Q: A lone tryptophan sits in this site on the lumazine-binding protein from Flavobacteriales, on a surface rich in lysine and arginine.

The target sequence is: MKTTRILCLGLTLFFSFNSHAQKEEKDLIKQTIETYFDGWMTGDTLKVGKAMHASCHLKFIKDDQITIINRKNYLAGFKLRPKMENTKGSILDINFTKNVASAKCEIETPKRVFTDYFNMIKLNGVWYIVDKISTNFEKK

The starting minibinder, 81 residues long, is: NNVPFTPAQEKLLQEYKKEMEEDPPESEDDFGEFMARFTEELSNLASETEADFKKVNQQMDQVYAMFLKQFEENQRKAAQQ

Predicted starting complex, target first:
């Protein structure tokens, strides 16, 4: 009776700690992705660069061929712009195991949807985007 | 100060100039989306060397100024109506 109650309390506390740890990691992953979104929507090289590890590459299809852009060249094209106030970034799914993660994301402008799949790694307590595969299309 | 464009980059620039003329961005969000698409395609045409990074940055300085000026003029004309 008393031994059973102590065991149930211990299991309840264990599940609560694990649930809290899971939420904390997802929040850190979200913070990195939201920094990327904000930089993308303002043309802010510093914000986009903060979210991306130096090893990051972006890949997409152009003219039926895989195109690869490294982080340095991607950032070189950014210029500060008026904020895109009617554009929304959404994180549709996050999966992580230890220090690796993937996320499915969208940036929706008034006329277009950009779909981004991120691969991410946690290094020294910080989550970074290390790969982006993307596409986009006009809304009907 | 003007950085030359390769034939492939010139073709890309002409495509975006045509879009600006025929279906211009109507809002800040439309302009940002226009520039984001151009940025990715121009960066894709660049090589990975340090010299190409500086070229892309300088090319974007030129192109951004040109497209921004035209976007602002279009906004001014719309506001006069």
């Amino acid at each position: 009776m008393k031994t059973t109650r102590i065991l149930c309390l211990g299991l309840t506390l264990f599940f609560s700690f694990n649930s809290h740890a899971q939420k904390e990691e997802k929040d850190l992953i979200k913070q990195t992705i939201e920094t990327y979104f904000d930089g993308w929507m303002t043309g802010d090289t510093l914000k986009v660069g903060k979210a991306m590890h130096a090893s990051c590459h972006l890949k997409f299809i152009k003219d039926d061929q895989i195109t690869i852009i490294n982080r340095k060249n991607y950032l070189a094209g950014f210029k500060l712009r008026p904020k895109m106030e009617n554009t929304k970034g959404s994180i549709l799914d996050i999966n992580f195991t230890k220090n690796v993660a993937s996320a499915k994301c969208e940036i929706e402008t008034p006329k277009r949807v950009f779909t981004d799949y991120f691969n991410m790694i946690k290094l020294n307590g910080v989550w970074y985007i290390v790969d982006k595969i993307s596409t986009n299309f006009e809304k009907k | 100060n003007n950085v030359p464009f390769t034939p492939a980059q010139e073709k890309l620039l002409q495509e975006y100039k045509k879009e600006m003329e025929e279906d211009p961005p109507e809002s800040e969000d439309d302009f940002g989306e226009f520039m984001a698409r151009f940025t990715e395609e121009l960066s894709n045409l660049a090589s990975e060397t340090e010299a190409d990074f500086k070229k892309v940055n300088q090319q974007m300085d030129q192109v951004y100024a040109m497209f921004l000026k035209q976007f602002e003029e279009n906004q001014r004309k719309a506001a006069q109506q």

How do they fit together?

A: Every structure and binding effect described here is computed, and none is measured. That tryptophan, target W40, meets A36 on the binder's helix 2. The same helix offers acidic side chains to the target's positive charges, while helix 3 lies along target residues K72 to R81. Each design makes one substitution in the incumbent, meaning the best design so far.

Q: What does F53T do in the binder's helix 3?

A: It is predicted to bind far better and becomes the incumbent. The phenylalanine rests against target K72 and A76. Threonine keeps K72, leaves A76 and forms a hydrogen bond with target N73, while binder N44 picks up target F60. A small polar side chain seems to suit this spot better than a ring.

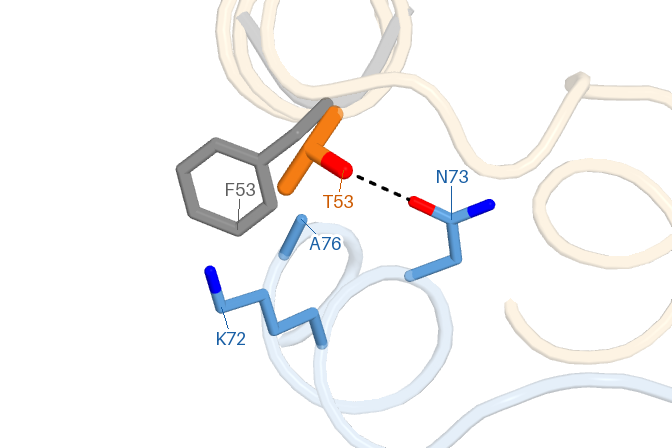
F53T is shown beside target K72, N73 and A76, with the old side chain gray, the new one orange and target residues blue. Each close-up shows one of several predicted models, with close polar atoms joined by dashes; the description keeps to bonds found in a majority of the models.

Q: And D29Y, early in helix 2?

A: That design is predicted to bind far worse. The aspartate nestles against target M84, N86 and P110, hydrogen bonding to T87 and to the backbone of E85, N86 and T87. Tyrosine cannot be placed reliably, so its contacts are unknown, but a bulky ring probably cannot replace a compact carboxylate in this loop.

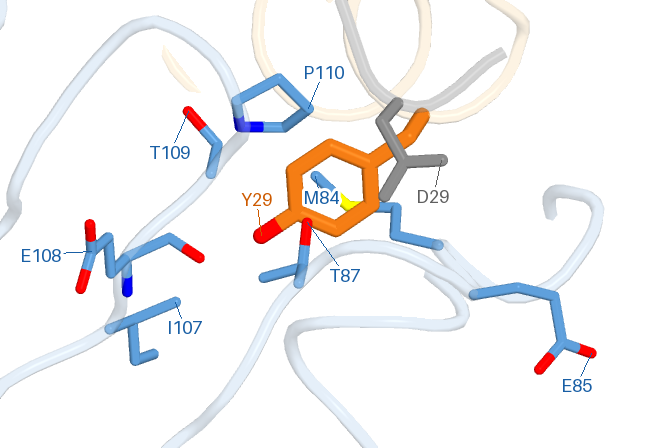
D29Y is laid onto the earlier design's pose, near target M84, E85, T87 and P110.

Q: How does T39W fare, midway along that helix?

A: It is predicted to bind far worse too. Threonine touches target G77 and F78 and hydrogen bonds to the G77 backbone. Tryptophan bonds to the Y74 backbone instead and lies against Y74, A76 and G77. Farther off, target K111 trades its salt bridges with binder E26 and D30 for one with D23, suggesting that the large ring shifts the binder's seating.

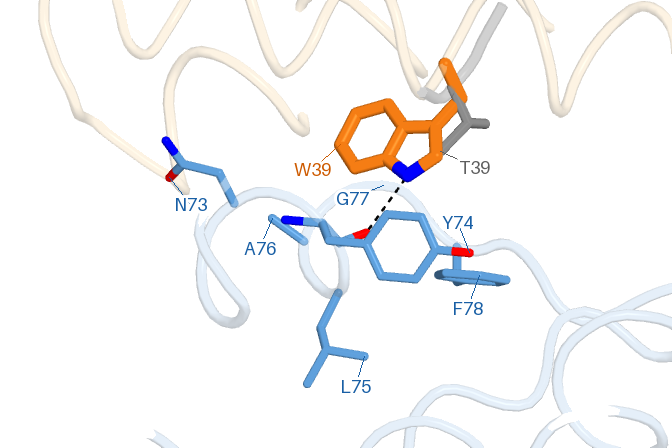
T39W appears with target Y74, A76, G77 and F78.

Q: What about its neighbor, E40Q?

A: The glutamine version is predicted to bind worse. It stays against target F60 and adds I69, but loses the salt bridge to target K132. Since the two side chains are similar in size, the charge is probably what matters.

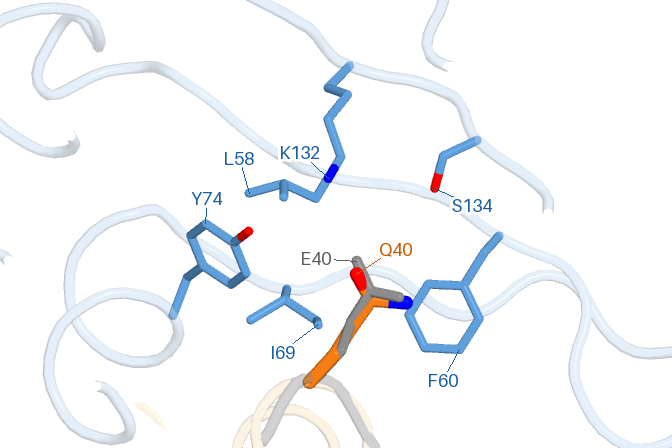
E40Q is seen among target F60, I69 and K132.

Q: What happens with G32E, also in helix 2?

A: This one is predicted to bind worse. Glycine only grazes target R81 and M84, whereas glutamate contacts both and pairs with the R81 charge. However, binder E26 and D30 lose their bridges to target K111, and binder T39 loses its hydrogen bond. Despite new bridges elsewhere, making room for a side chain may cost more than it returns.

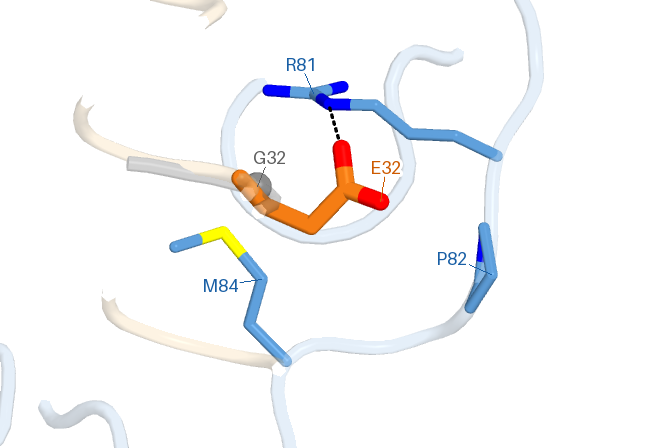
G32E is drawn with target R81, P82 and M84.

Q: And D30V, near the start of the helix?

A: Valine there is predicted to bind worse. It touches target P110 and K111 but cannot keep the aspartate's salt bridge to K111, and binder E26 also loses its bridge as D23 gains one. Nonpolar contact seems a poor exchange beside this lysine.

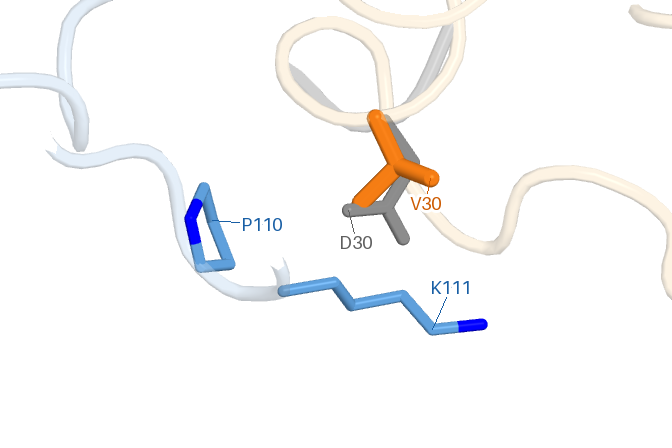
D30V sits next to target P110 and K111.

Q: Toward the other end of helix 2, what does S43A do?

A: It is predicted to bind better, so the incumbent is now F53T+S43A. Serine touches target N73 and hydrogen bonds to its backbone, and alanine keeps only the touch. Binder E40 gains target Y74, although T39 loses its hydrogen bond and N44 leaves target F60. Alanine's preference for helices and its lower cost of burial may outweigh those losses.

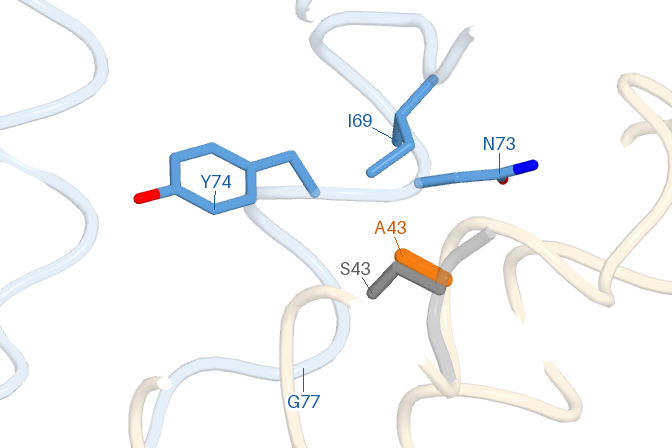
S43A is shown with target I69, N73, Y74 and G77.

Q: How does E41Q, in the same helix, compare?

A: Against the new incumbent, it is predicted to bind worse. The salt bridge to target K62 becomes a hydrogen bond, and binder E40 loses target Y74. A neutral amide again appears to be a weaker partner for lysine.

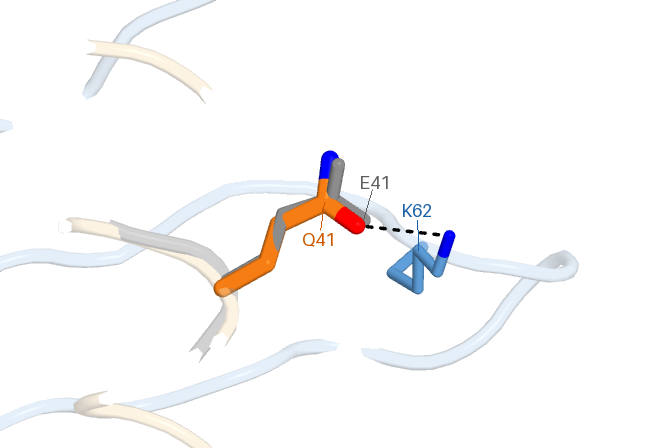
E41Q is pictured with target K62.

Q: What if position 43 changes again, with A43R?

A: The design is predicted to bind far worse. Alanine fits against target N73, but the arginine variant has no dependable modelled placement. With alanine ahead of serine and arginine well behind, space here is probably tight, and the target's positive charge may add to the difficulty.

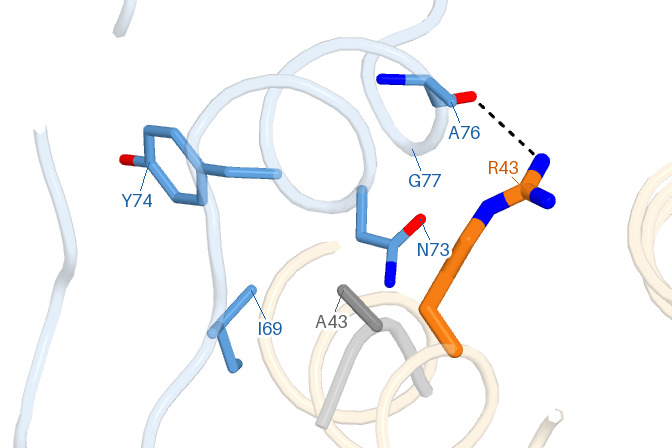
A43R appears near target I69, N73, Y74 and A76.

Q: Back in helix 3, what about N57A?

A: It is predicted to bind better, making F53T+S43A+N57A the incumbent. Alanine stays against target A76 while giving up asparagine's hydrogen bond to that residue's backbone, and binder N44 regains target F60. A small, helix-favoring residue may be worth more here than the bond.

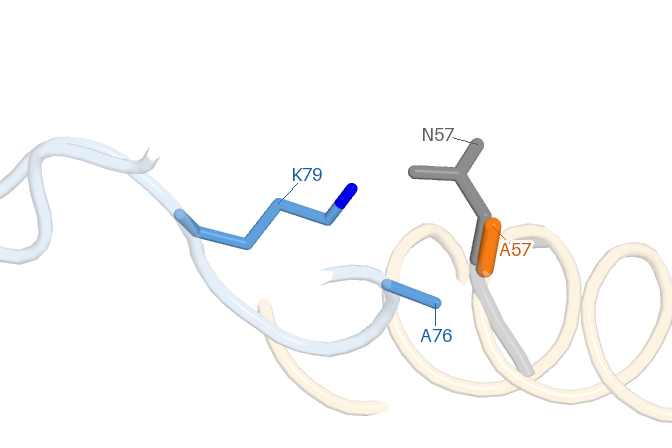
N57A is drawn beside target A76 and K79.

Q: And T53L, one helical turn earlier?

A: With leucine, the design is predicted to bind far worse. It touches target K72, N73 and A76 but lacks threonine's hydrogen bond to N73, and the distant salt bridges around target K111 rearrange. Like the original phenylalanine, it may be too bulky, too nonpolar or both.

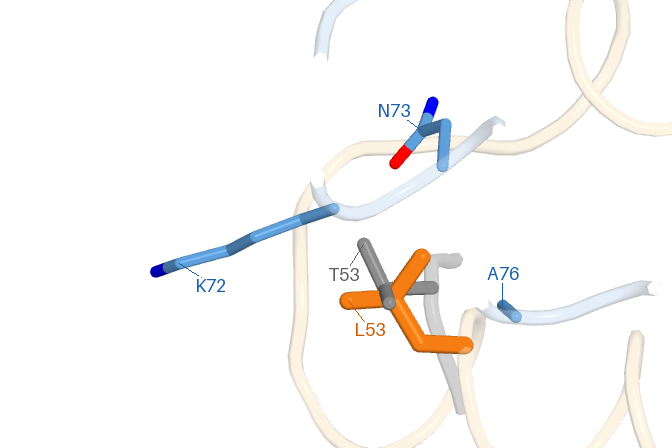
T53L is shown against target K72, N73 and A76.

Q: What comes of N44G, late in helix 2?

A: It is predicted to bind better and joins the incumbent's substitutions. Asparagine lies against target F60, T67 and I69, while glycine only skims T67 and I69. Meanwhile binder E41 settles against target F60 and K62, and binder E15 gains a salt bridge to K62. Removing the side chain may let its neighbors fit more closely, even though glycine usually destabilizes helices.

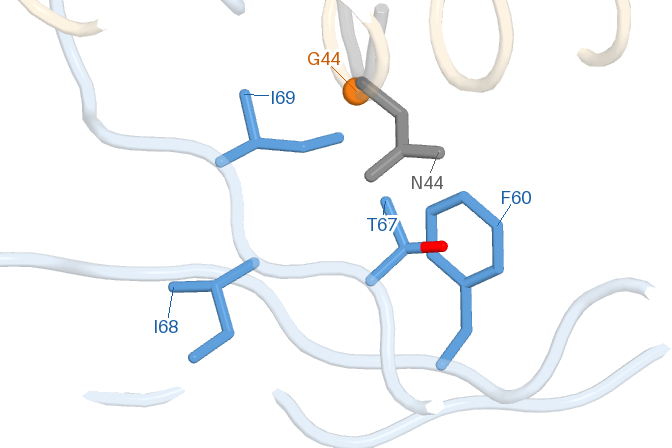
N44G is seen with target F60, T67 and I69.

Q: How about S47G, in the loop between helices 2 and 3?

A: It is predicted to bind about as well, so the incumbent stays. The hydrogen bond to target N73 comes from this residue's backbone, which glycine also supplies. Binder E48 loses contact with target N70, at no evident cost.

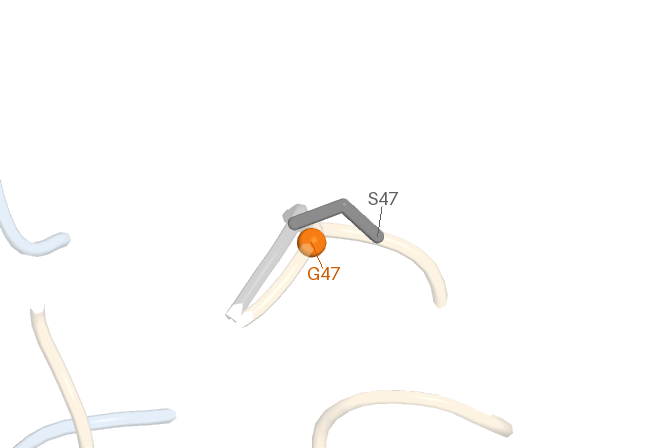
S47G is shown with no target residue close enough to draw.

Q: What does T53R do in helix 3?

A: Arginine is predicted to bind worse. It reaches target K72, N73 and A76, but drops the N73 hydrogen bond and puts a positive charge near K72. Binder A57 also loses target A76. Threonine is both the smallest residue tried here and the only one making that bond, so either feature could explain its lead.

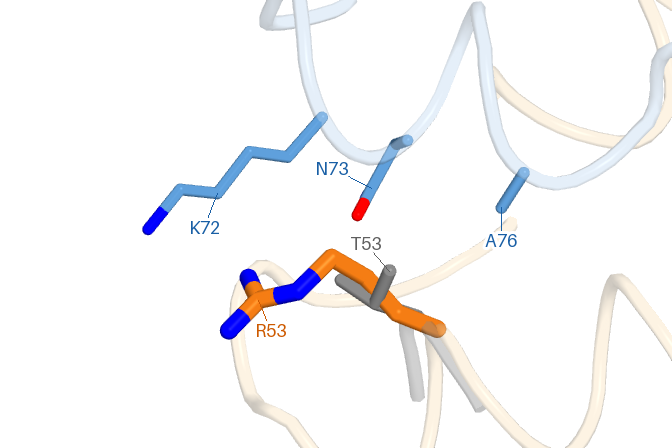
T53R appears alongside target K72, N73 and A76.

Q: And S47L, in the connecting loop?

A: Predicted binding is essentially unchanged, and serine is kept. Leucine preserves the same backbone hydrogen bond to target N73. With serine, glycine and leucine all comparable, the side chain seems to matter little.

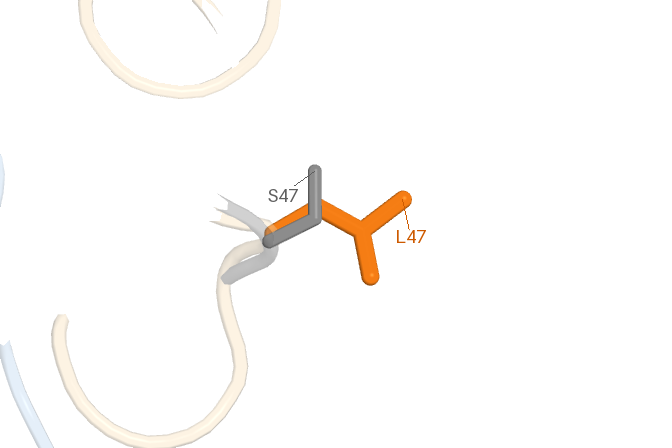
S47L is pictured without target residues, as none lies near enough.

Q: What about R37M, in the middle of helix 2?

A: It is predicted to bind about the same and is not carried forward. Methionine keeps arginine's contacts with target R112 and F114 and removes the like charge beside R112. Elsewhere, binder E33 gains a hydrogen bond to target T109, while binder E15 and E26 lose salt bridges, so gains and losses may cancel.

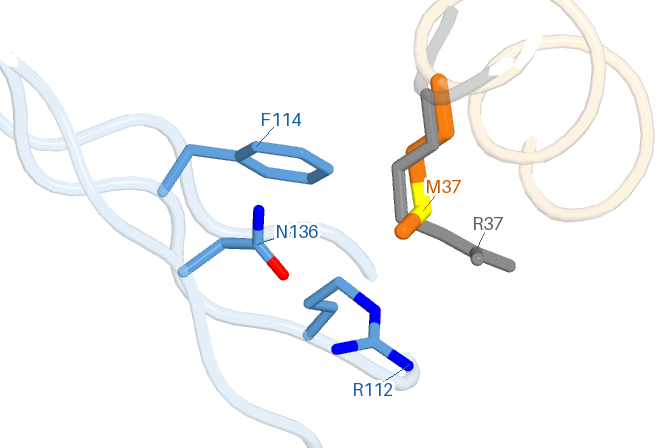
R37M is drawn with target R112, F114 and N136.

Q: How does M60W fare in helix 3?

A: This design is predicted to bind worse. Methionine covers target G77, and tryptophan extends to K79 as well. But binder A57 loses target A76 and binder Y64 loses target R81, so the ring may be propping the helix away.

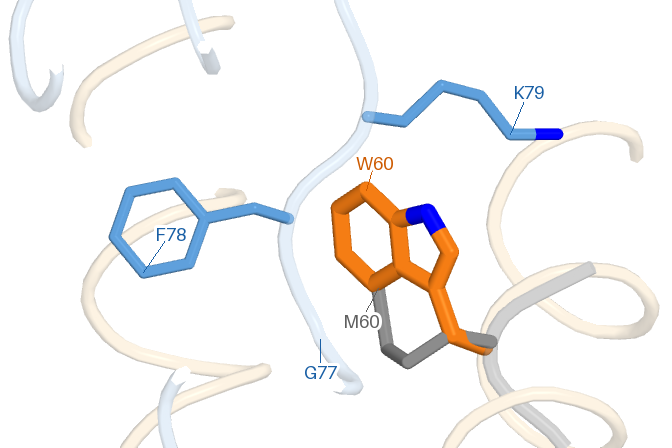
M60W is shown by target G77, F78 and K79.

Q: And A57Y, on the same helix?

A: Tyrosine is predicted to bind worse. Both residues touch target A76, so the contacts do not explain the difference. Alanine's lead over both asparagine and tyrosine is consistent with a preference for a small helix former.

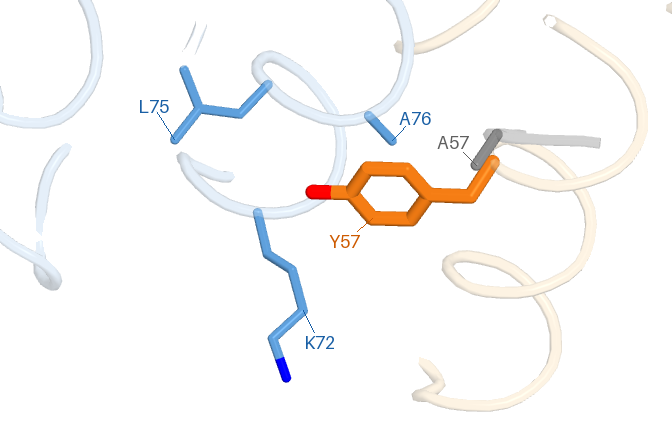
A57Y appears with target K72, L75 and A76.

Q: Which design ranks highest overall?

A: F53T+S43A+N44G+N57A, which is predicted to bind far better than the start and has a confidently modelled interface.

Its sequence is: NNVPFTPAQEKLLQEYKKEMEEDPPESEDDFGEFMARFTEELAGLASETEADTKKVAQQMDQVYAMFLKQFEENQRKAAQQ

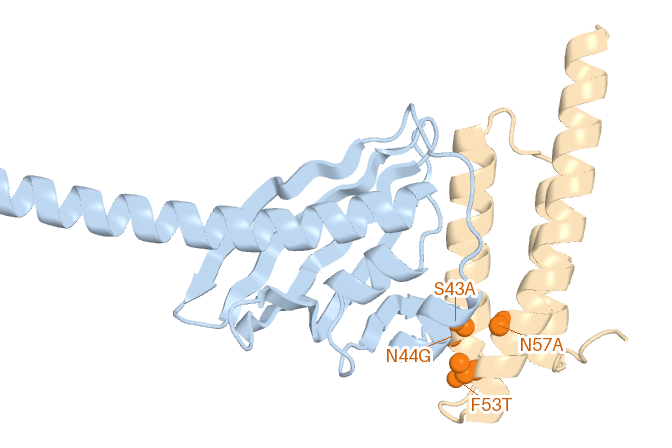
The whole final complex is shown with the target pale blue, the binder pale orange and the side chains that differ from the start as orange spheres.

Q: So what does this target want from a binder?

A: The predictions favor an acidic helix 2: D29 for the target loop from M84 to T87, and D30, E40 and E41 for target K111, K132 and K62, respectively. Binder E33 and D61 also pair with target R112 and K79, and A36 meets target W40, though no substitution tests them.

Along the target stretch from T67 to G77, they favor small binder residues: threonine at 53, hydrogen bonding to target N73, alanine at 43 and 57, and glycine at 44. Position 47 tolerates varied side chains, and 37 accepts arginine or methionine.

They disfavor replacing the tested acids with neutral residues, putting glutamate in place of G32, and adding bulk at 39, 43, 53, 57 or 60. An extra contact or hydrogen bond does not reliably improve predicted binding, so each is best judged together with what happens to the rest of the interface.